Redesigning a nanobody against a yippee-like protein, round by round

The target is a protein yippee-like sequence from Euteleostomi, possibly one domain of the full protein. The binder is a nanobody of 120 residues, and both chains are numbered sequentially from their first residue.

Target sequence: MVKLTKAKTFQAYLDSCHRRYSCVHCRAHLANHDDLISKSFQGSQGRAYLFNSVVNVGCGPAEERLLLTGLHAVADIYCENCHTTLGWKYEQAFELSQKYKEGKFIIELSHMIKDNGWD
Starting nanobody: QVQLQESGGGLVQAGGSLRLSCAASGSTSSILYMGWYRQAPGKEREQVAGITSDGRTDYADSVKGRFTISRDNDTVYLQMNSLKPEDTAVYYCAAIAIRDEDSLDIVTYWGQGTQVTVSS

Predicted starting complex, target first:
Amino acid sequence: MVKLTKAKTFQAYLDSCHRRYSCVHCRAHLANHDDLISKSFQGSQGRAYLFNSVVNVGCGPAEERLLLTGLHAVADIYCENCHTTLGWKYEQAFELSQKYKEGKFIIELSHMIKDNGWD
Amino acid sequence: QVQLQESGGGLVQAGGSLRLSCAASGSTSSILYMGWYRQAPGKEREQVAGITSDGRTDYADSVKGRFTISRDNDTVYLQMNSLKPEDTAVYYCAAIAIRDEDSLDIVTYWGQGTQVTVSS
């Protein structure tokens, strides 16, 4: 007997009625626009967005890096579906004014596409 | 836009206490972080204490155990105990906030400062 299951291309799906961001390479869903905190970040390949939460994202090991805003512990992040590099996760901020970033995710615009519900 | 008003500064003897207040007004729901900075004459402005919008706090090493930051709605307090002459400075409230929904730029707003003087 063949057990029919819904095929998944990636682990989590975001609702189609919301504005979302997807991986530019494999179209795995990455983030809901409602989780966007800020557009005013910068990565090595251009502008980057700060998100409160993401889906279908894996993390590498955390490493301390000296950023323009001070010392941080960050982990590179990648798409779980196609393994392309996406950005980083802030694991710890050592400056008091920067702690609002802890636990939040940066995705560079070059790694994502808007693919639903956009005006 | 966010406006910050500090109060509670003054003159106090070493070992004494003061409580600073910073009332935020305007677009206060956009605030991600509020904190206190201080600047003594001839020195650079330094971070003292901060509180995130979800209530996490941290302190500069020089004030740990003596100062306590807290928040009640849109007002942030700095309770300063066991004050030392080295704590003499102008104290500034700062808020990191999102400017508006369209830009989502992160901007720092500053208060005008309140003087704290600790006599030996």

The structures, like the effects on binding, are estimates from computer models, and none has been tested by experiment.

In the starting model, the nanobody sat on a target surface formed by a helical stretch, Leu96 to Tyr100, and a loop from Ile37 to Phe41. In CDR1, Leu32 lay on the target's Tyr100 and Tyr33 on its Leu96 and Ser97. In CDR2, Arg56 paired with Glu102 and Asp58 with Lys99, both through opposite charges. CDR3 supplied the greasy side chains: Ile96, Ile98, Leu104 and Ile106. From the framework, Gln47 hydrogen-bonded to Ser97.

Round 1. The mutations were Leu32Val + Tyr33Lys, both in CDR1. Leu32 had rested on the target's Tyr100, and Tyr33 on its Leu96 and Ser97. Model output for the pair was impaired binding to the target. Neither new side chain could be placed reliably. Lysine probably fitted poorly because it brought positive charge towards a patch that already holds the target's Lys99.

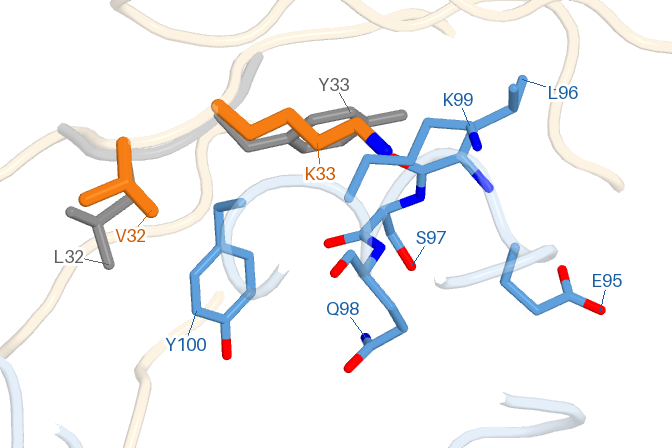
Close-up of Leu32Val + Tyr33Lys laid onto the earlier design's pose, with old side chains in gray, new ones in orange and target residues, including Leu96, Ser97 and Tyr100, in blue. Throughout, dashed lines are the polar contacts of just the one model drawn; the text follows the consensus of the predictions, so the two can differ.

Round 2. Ile106Leu changed a CDR3 residue that packed against the target's Ser38, Phe41 and Tyr100, while its backbone hydrogen-bonded to Ser40. In this variant, the interaction with the target was predicted to be weakened. The model gave no dependable contacts for Leu106. The two side chains are equally greasy, so the likely issue is shape: leucine branches at a different point.

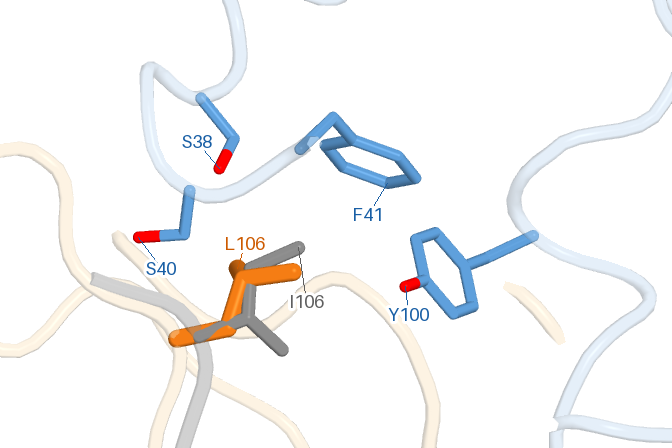
Close-up of Ile106Leu with the target's Ser38, Ser40, Phe41 and Tyr100.

Round 3. Leu104Val, also in CDR3, altered a side chain lying on the target's Leu36, Ser38 and Lys39, with a backbone hydrogen bond to Ser38. Judged against the current lead, still the starting design, the variant's predicted hold was looser. Val104 had no trustworthy placement. Valine is smaller and just as nonpolar, so it probably covered less of the loop.

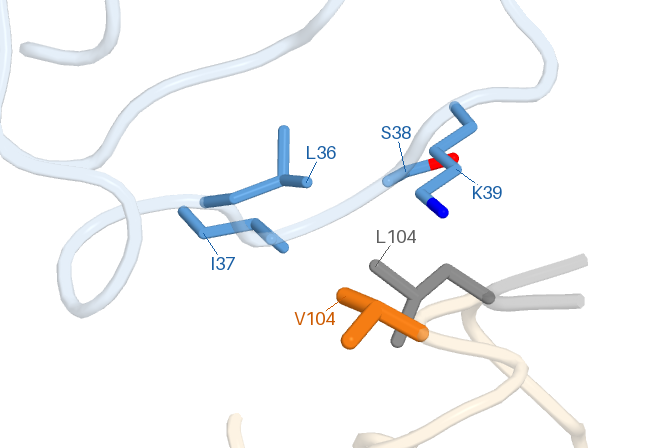
Close-up of Leu104Val with the target's Leu36, Ile37, Ser38 and Lys39.

Round 4. Tyr33Met + Asp102Gln paired a CDR1 change with one in CDR3. Tyr33 lay on the target's Leu96 and Ser97; Asp102 only grazed Lys39. Model output for the pair was improved binding, and it became the current lead. Met33 now reached Ser97, Lys99 and Tyr100, perhaps helped by its flexible chain, while Gln102 still only grazed Lys39. Nearby, Asp105 gained a hydrogen bond to Ser40 as Ile106 lost its own. The two mutations' shares cannot be separated.

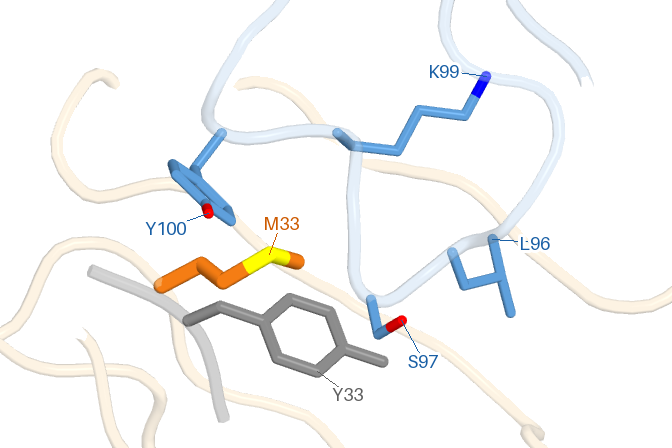
Close-up of Tyr33Met with the target's Leu96, Ser97, Lys99 and Tyr100.

Round 5. Met33Tyr + Asp58His + Leu104Pro touched three loops at once. Met33 packed on the target's Ser97, Lys99 and Tyr100; Asp58, in CDR2, lay on Leu96 and Lys99 and formed a salt bridge with Lys99; Leu104 held the Leu36 to Lys39 loop. In this variant, the interaction with the target was predicted to be greatly weakened, and the lead stayed put. None of the three replacements settled into a believable position. Proline's rigid ring may have suited position 104 badly, since the backbone itself bonds to Ser38 there.

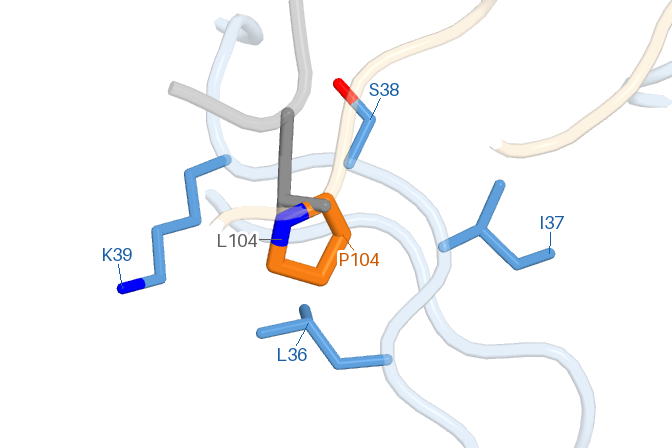
Close-up of Leu104Pro with the target's Leu36, Ile37, Ser38 and Lys39.

Round 6. Ile96Tyr + Ile106Phe put aromatic rings at two CDR3 positions. Ile96 packed on the target's Ser97 and Tyr100, and Ile106 on Ser38, Phe41 and Tyr100. Judged against the current lead, the variant's predicted hold was far looser. Neither ring could be positioned with confidence. Both are bulkier than isoleucine and may not have fitted the space available.

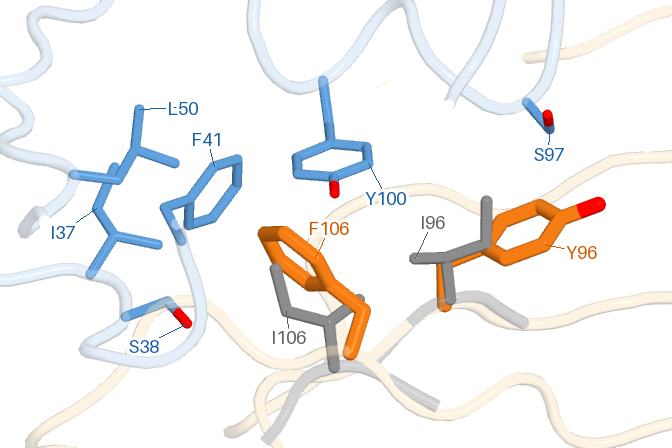
Close-up of Ile96Tyr + Ile106Phe laid onto the earlier design's pose, with target residues including Ser38, Phe41, Ser97 and Tyr100.

Round 7. Tyr59Asn + Ile98Val combined a CDR2 change with one in CDR3. Tyr59 sat at the fringe of the target's Leu96, and Ile98 packed on Ile37. Model output for the pair was improved binding, making it the current lead. Yet Val98 drew back to a marginal contact with Ile37, Asn59 stayed at the fringe, and Met33 lost its packing on Lys99. These contacts do not explain the gain.

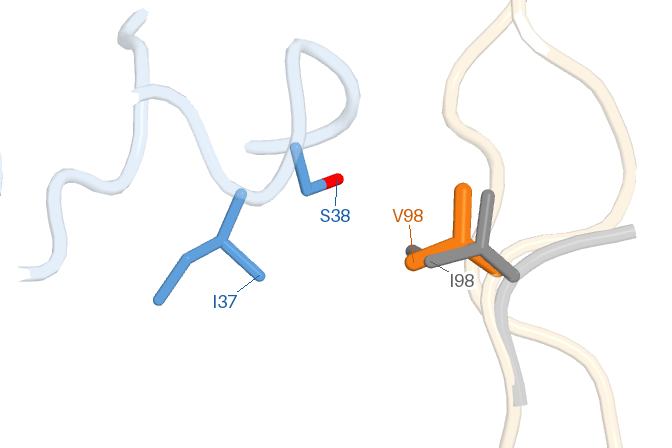
Close-up of Ile98Val with the target's Ile37 and Ser38.

Round 8. Arg56His + Ile106Leu came next. Arg56, in CDR2, hydrogen-bonded to the backbone of the target's Lys99 and formed a salt bridge with Glu102, though it also lay near the like-charged Lys104. Ile106 packed on Ser38, Phe41 and Tyr100. In this variant, the interaction with the target was predicted to be greatly weakened, so the lead was kept. Neither new side chain had a reliable position. Histidine is shorter and less firmly charged than arginine, which probably made it a poorer partner for Glu102; Ile106Leu had already looked unfavorable alone in the starting design.

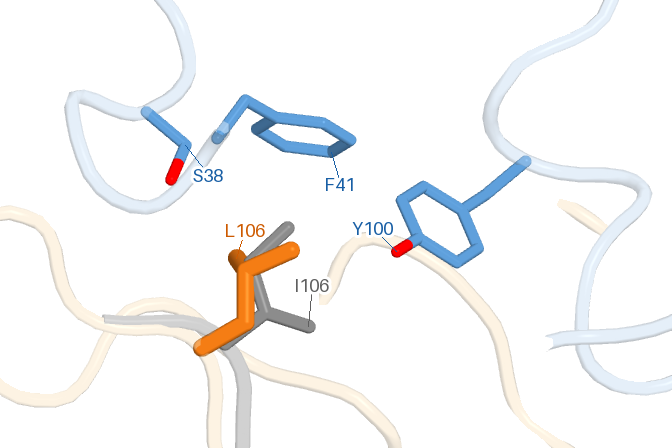
Close-up of Ile106Leu with the target's Ser38, Phe41 and Tyr100.

Round 9. Met33Tyr + Asp58His repeated two of the round 5 mutations, without the proline. Met33 packed on the target's Ser97 and Tyr100; Asp58 lay on Leu96 and Lys99, with its salt bridge to Lys99. Judged against the current lead, the predicted hold was far looser. Again, neither replacement was placed convincingly, so proline need not be the whole explanation for round 5. Histidine can take on positive charge, which would be unwelcome beside Lys99.

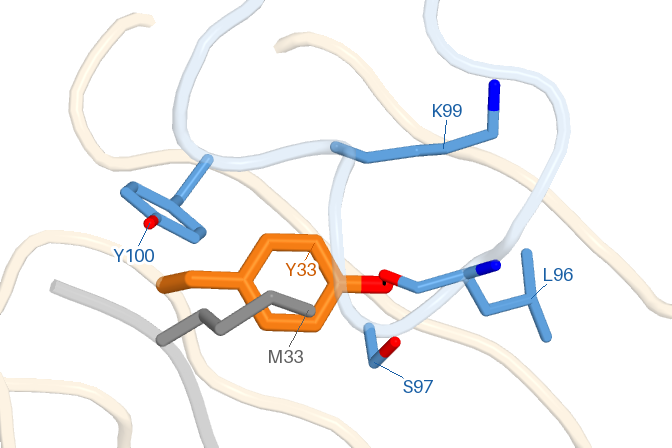
Close-up of Met33Tyr with the target's Leu96, Ser97, Lys99 and Tyr100.

Round 10. Met33Gln was made alone, replacing a side chain that packed on the target's Ser97 and Tyr100. Model output for this mutation was improved binding, and the variant became the current lead. Gln33 hydrogen-bonded to the backbone of Leu96, Lys99 and Tyr100 and still packed on Tyr100. The gain belongs to this one change, and the likely reason is that a polar, uncharged side chain could satisfy polar groups methionine could not.

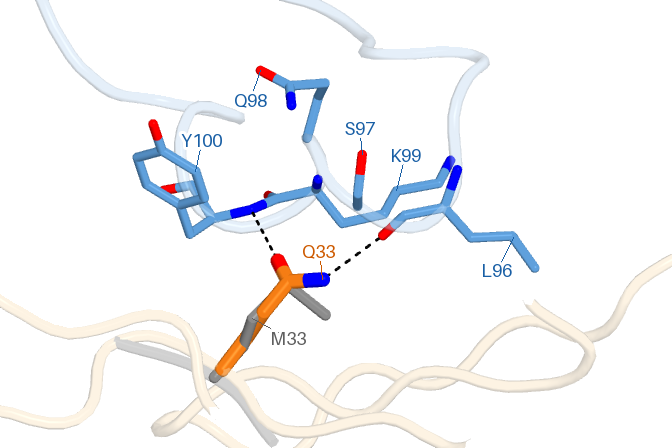
Close-up of Met33Gln with the target's Leu96, Ser97, Gln98, Lys99 and Tyr100.

Round 11. Ser103Thr altered a CDR3 residue at the margin of the interface, near the target's Lys39 and Ser40. In this variant, the interaction with the target was predicted to be weakened. Thr103 kept the same marginal contacts, which leaves the loss unexplained.

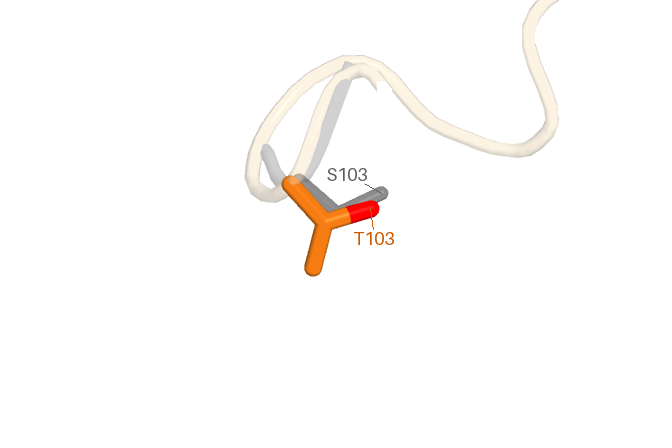
Close-up of Ser103Thr, with no target residue close enough to be drawn.

Round 12. Leu104Ile returned to the residue that packed on the target's Leu36, Ser38 and Lys39 and bonded to Ser38 through its backbone. Judged against the current lead, the variant's predicted hold was looser. Ile104 packed on Leu36 and Ile37 instead, and its backbone bond was gone. Asp105 picked up a hydrogen bond to Ser38 and Ile106 touched Ile37, but Leu32 left Ile37 and Arg56 lost its bond to the backbone of Lys99. The differently shaped side chain probably disturbed its neighbors.

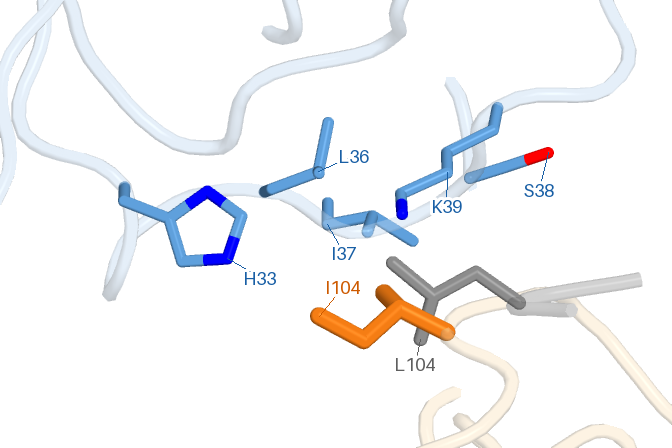
Close-up of Leu104Ile with target residues including Leu36, Ile37, Ser38 and Lys39.

Round 13. Met34Thr + Asn59Tyr + Ser103Thr involved little direct contact. Met34, in CDR1, had no lasting contact with the target; Asn59 grazed its Leu96, and Ser103 its Lys39 and Ser40. Model output for the trio was impaired binding. Thr34 still touched nothing steadily, Tyr59 stayed at the edge of Leu96, and Thr103 kept only Lys39. Such small differences do not account for the result.

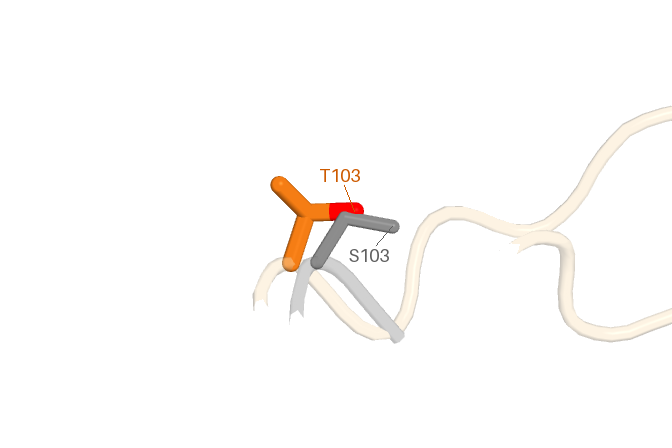
Close-up of Ser103Thr, with no target residue close enough to be drawn.

Round 14. Met34Thr + Asp58Gln + Ser103Thr kept two of those mutations but changed position 58 rather than 59. Asp58 packed on the target's Leu96 and formed a salt bridge with Lys99. In this variant, the interaction with the target was predicted to be strengthened, and it became the current lead. Gln58 gave up the salt bridge but packed on both Leu96 and Lys99, perhaps through its longer chain. The backbone of Gln102 also gained a hydrogen bond to Lys39. Credit stays with the trio, although Ser103Thr alone had looked unfavorable.

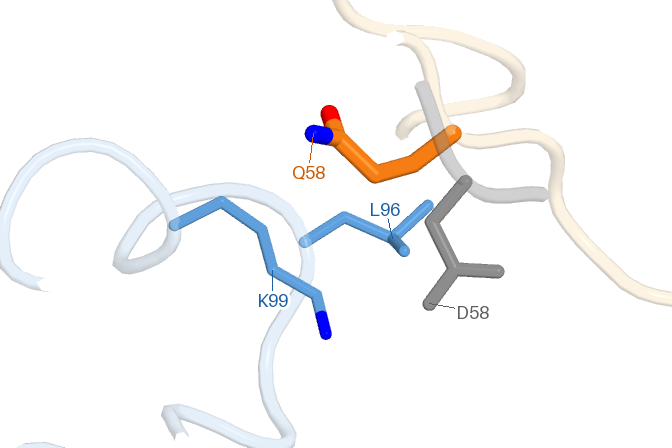
Close-up of Asp58Gln with the target's Leu96 and Lys99.

Round 15. Leu32Val + Leu104Ile + Ile106Thr changed three greasy contacts. Leu32 lay on the target's Ile37 and Tyr100, Leu104 on Leu36, Ser38 and Lys39, and Ile106 on Ser38, Phe41 and Tyr100. Judged against the current lead, the predicted hold was far looser. No replacement had a dependable position. Threonine is smaller and more polar than isoleucine, probably a poor match for Phe41 and Tyr100.

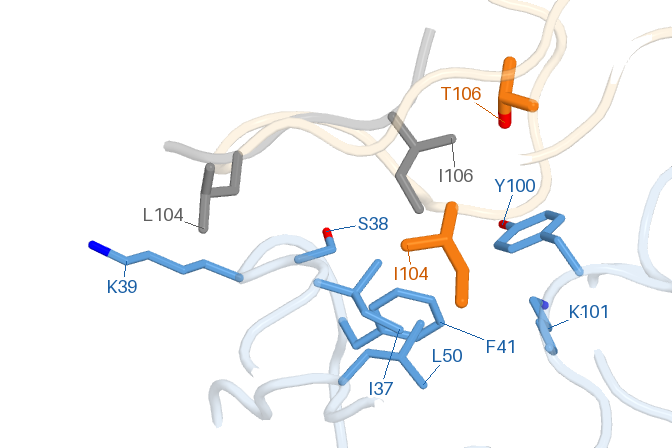
Close-up of Leu104Ile + Ile106Thr laid onto the earlier design's pose, with target residues including Ser38, Lys39, Phe41 and Tyr100.

Round 16. Gln58Gly + Asn59Asp + Leu104Thr spanned CDR2 and CDR3. Gln58 packed on the target's Leu96 and Lys99, Asn59 grazed Leu96, and Leu104 held Leu36, Ser38 and Lys39. Model output for the trio was improved binding, and it took over as the current lead. Gly58 and Asp59 made only marginal contacts. Thr104 kept the backbone bond to Ser38, packed on that residue, and added a side-chain hydrogen bond to the backbone of Lys39. That polar bond may have offset the lost greasy surface, but no single mutation can be credited.

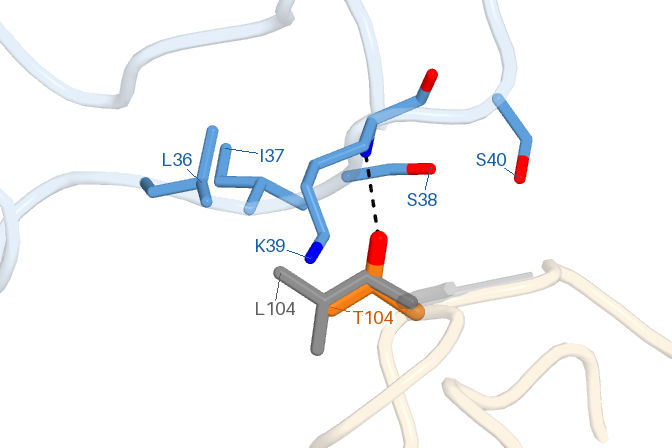
Close-up of Leu104Thr with the target's Leu36, Ile37, Ser38, Lys39 and Ser40.

Round 17. Gln33Lys + Arg56Lys + Asp59Tyr followed. Gln33 bonded to the backbone of the target's Leu96, Lys99 and Tyr100; Arg56 held the Lys99 backbone and Glu102; Asp59 grazed Leu96. In this variant, the interaction with the target was predicted to be greatly weakened. All three new side chains lacked a trustworthy placement. As in round 1, a lysine at position 33 probably clashed in charge with Lys99.

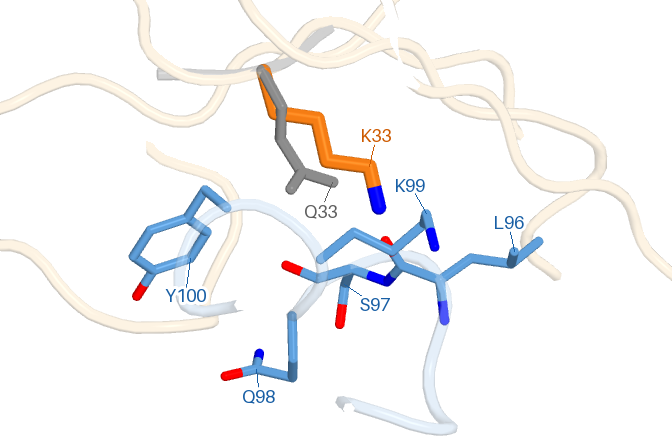
Close-up of Gln33Lys laid onto the earlier design's pose, with the target's Leu96, Ser97, Gln98, Lys99 and Tyr100.

Round 18. Gln33Tyr + Gln102Asp + Thr104Pro replaced three residues that hydrogen-bonded to the target: Gln33 to the helical stretch, Gln102 to Lys39 through its backbone, and Thr104 to Ser38 and Lys39. Judged against the current lead, the predicted hold was far looser. The whole pose shifted. Tyr33 packed on Leu96 and Ser97, Asp102 formed a salt bridge with the target's Arg19, and Pro104 touched only Leu36. Gln47 lost its contacts with Leu96 and Ser97. Tyrosine and proline probably could not replace the lost polar bonds.

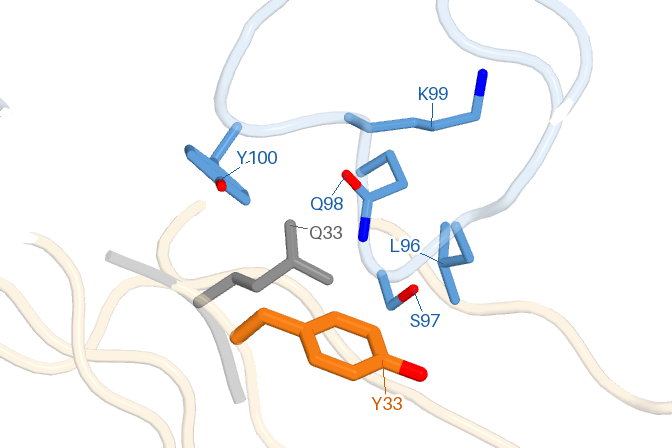
Close-up of Gln33Tyr with the target's Leu96, Ser97, Gln98, Lys99 and Tyr100.

Round 19. Arg56Asp + Thr104Glu + Asp105Tyr combined one CDR2 change with two in CDR3. Arg56 paired with the target's Glu102, Thr104 bonded to Ser38 and Lys39, and Asp105 hydrogen-bonded to Ser40. Model output for the trio was severely impaired binding. None of the new side chains was confidently placed. Aspartate at position 56 would put negative charge near Glu102, a likely source of repulsion.

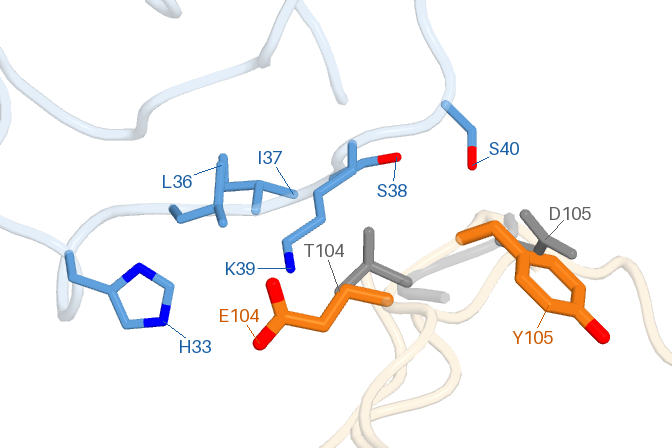
Close-up of Thr104Glu + Asp105Tyr with target residues including Leu36, Ser38, Lys39 and Ser40.

The round 16 variant therefore finished as the overall best, predicted to bind far better than the starting design.

Final nanobody: QVQLQESGGGLVQAGGSLRLSCAASGSTSSILQTGWYRQAPGKEREQVAGITSDGRTGDADSVKGRFTISRDNDTVYLQMNSLKPEDTAVYYCAAIAVRDEQTTDIVTYWGQGTQVTVSS

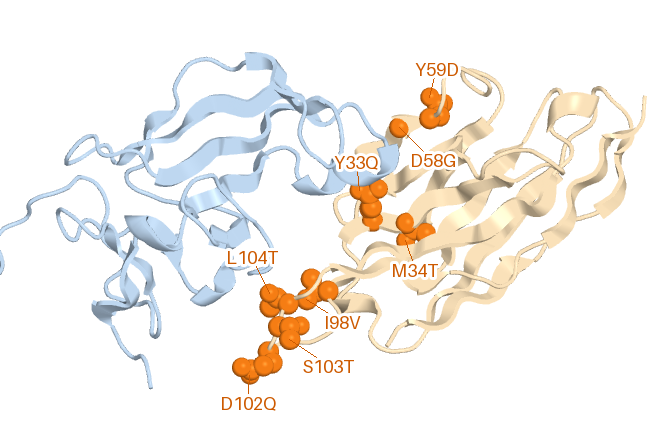
The whole final complex, with the target in pale blue, the binder in pale orange and the side chains that differ from the start as orange spheres.

What this target wants from a binder, as far as the predictions go, is a polar grip on the helical stretch and a snug, greasy contact beside it. At position 33 they favor an uncharged, flexible side chain: glutamine beat methionine in a direct swap, while variants carrying lysine or a return to tyrosine fared badly. Position 106 favors isoleucine against the target's Ser38, Phe41 and Tyr100; leucine alone was worse, and variants with phenylalanine or threonine did poorly too. Leu32 and Ile96 appear worth keeping, though they were changed only in combinations.

Arg56 looks valuable for its links to Glu102 and the Lys99 backbone. Every variant that replaced it fell far behind, though always with other changes present. Position 104 needs to hold the Ser38 to Lys39 loop: threonine came with a gain, valine and isoleucine lost ground alone, and proline and glutamate appeared only in failing combinations. At position 58 the salt bridge to Lys99 seems dispensable, since glutamine and then glycine arrived in improved variants, whereas histidine did not. Positions 34, 59, 98, 102 and 103 touch the target little or only through the backbone, and their effects remain uncertain. The predictions advise against adding positive charge near Lys99, negative charge near Glu102, or bulk where isoleucine already fits.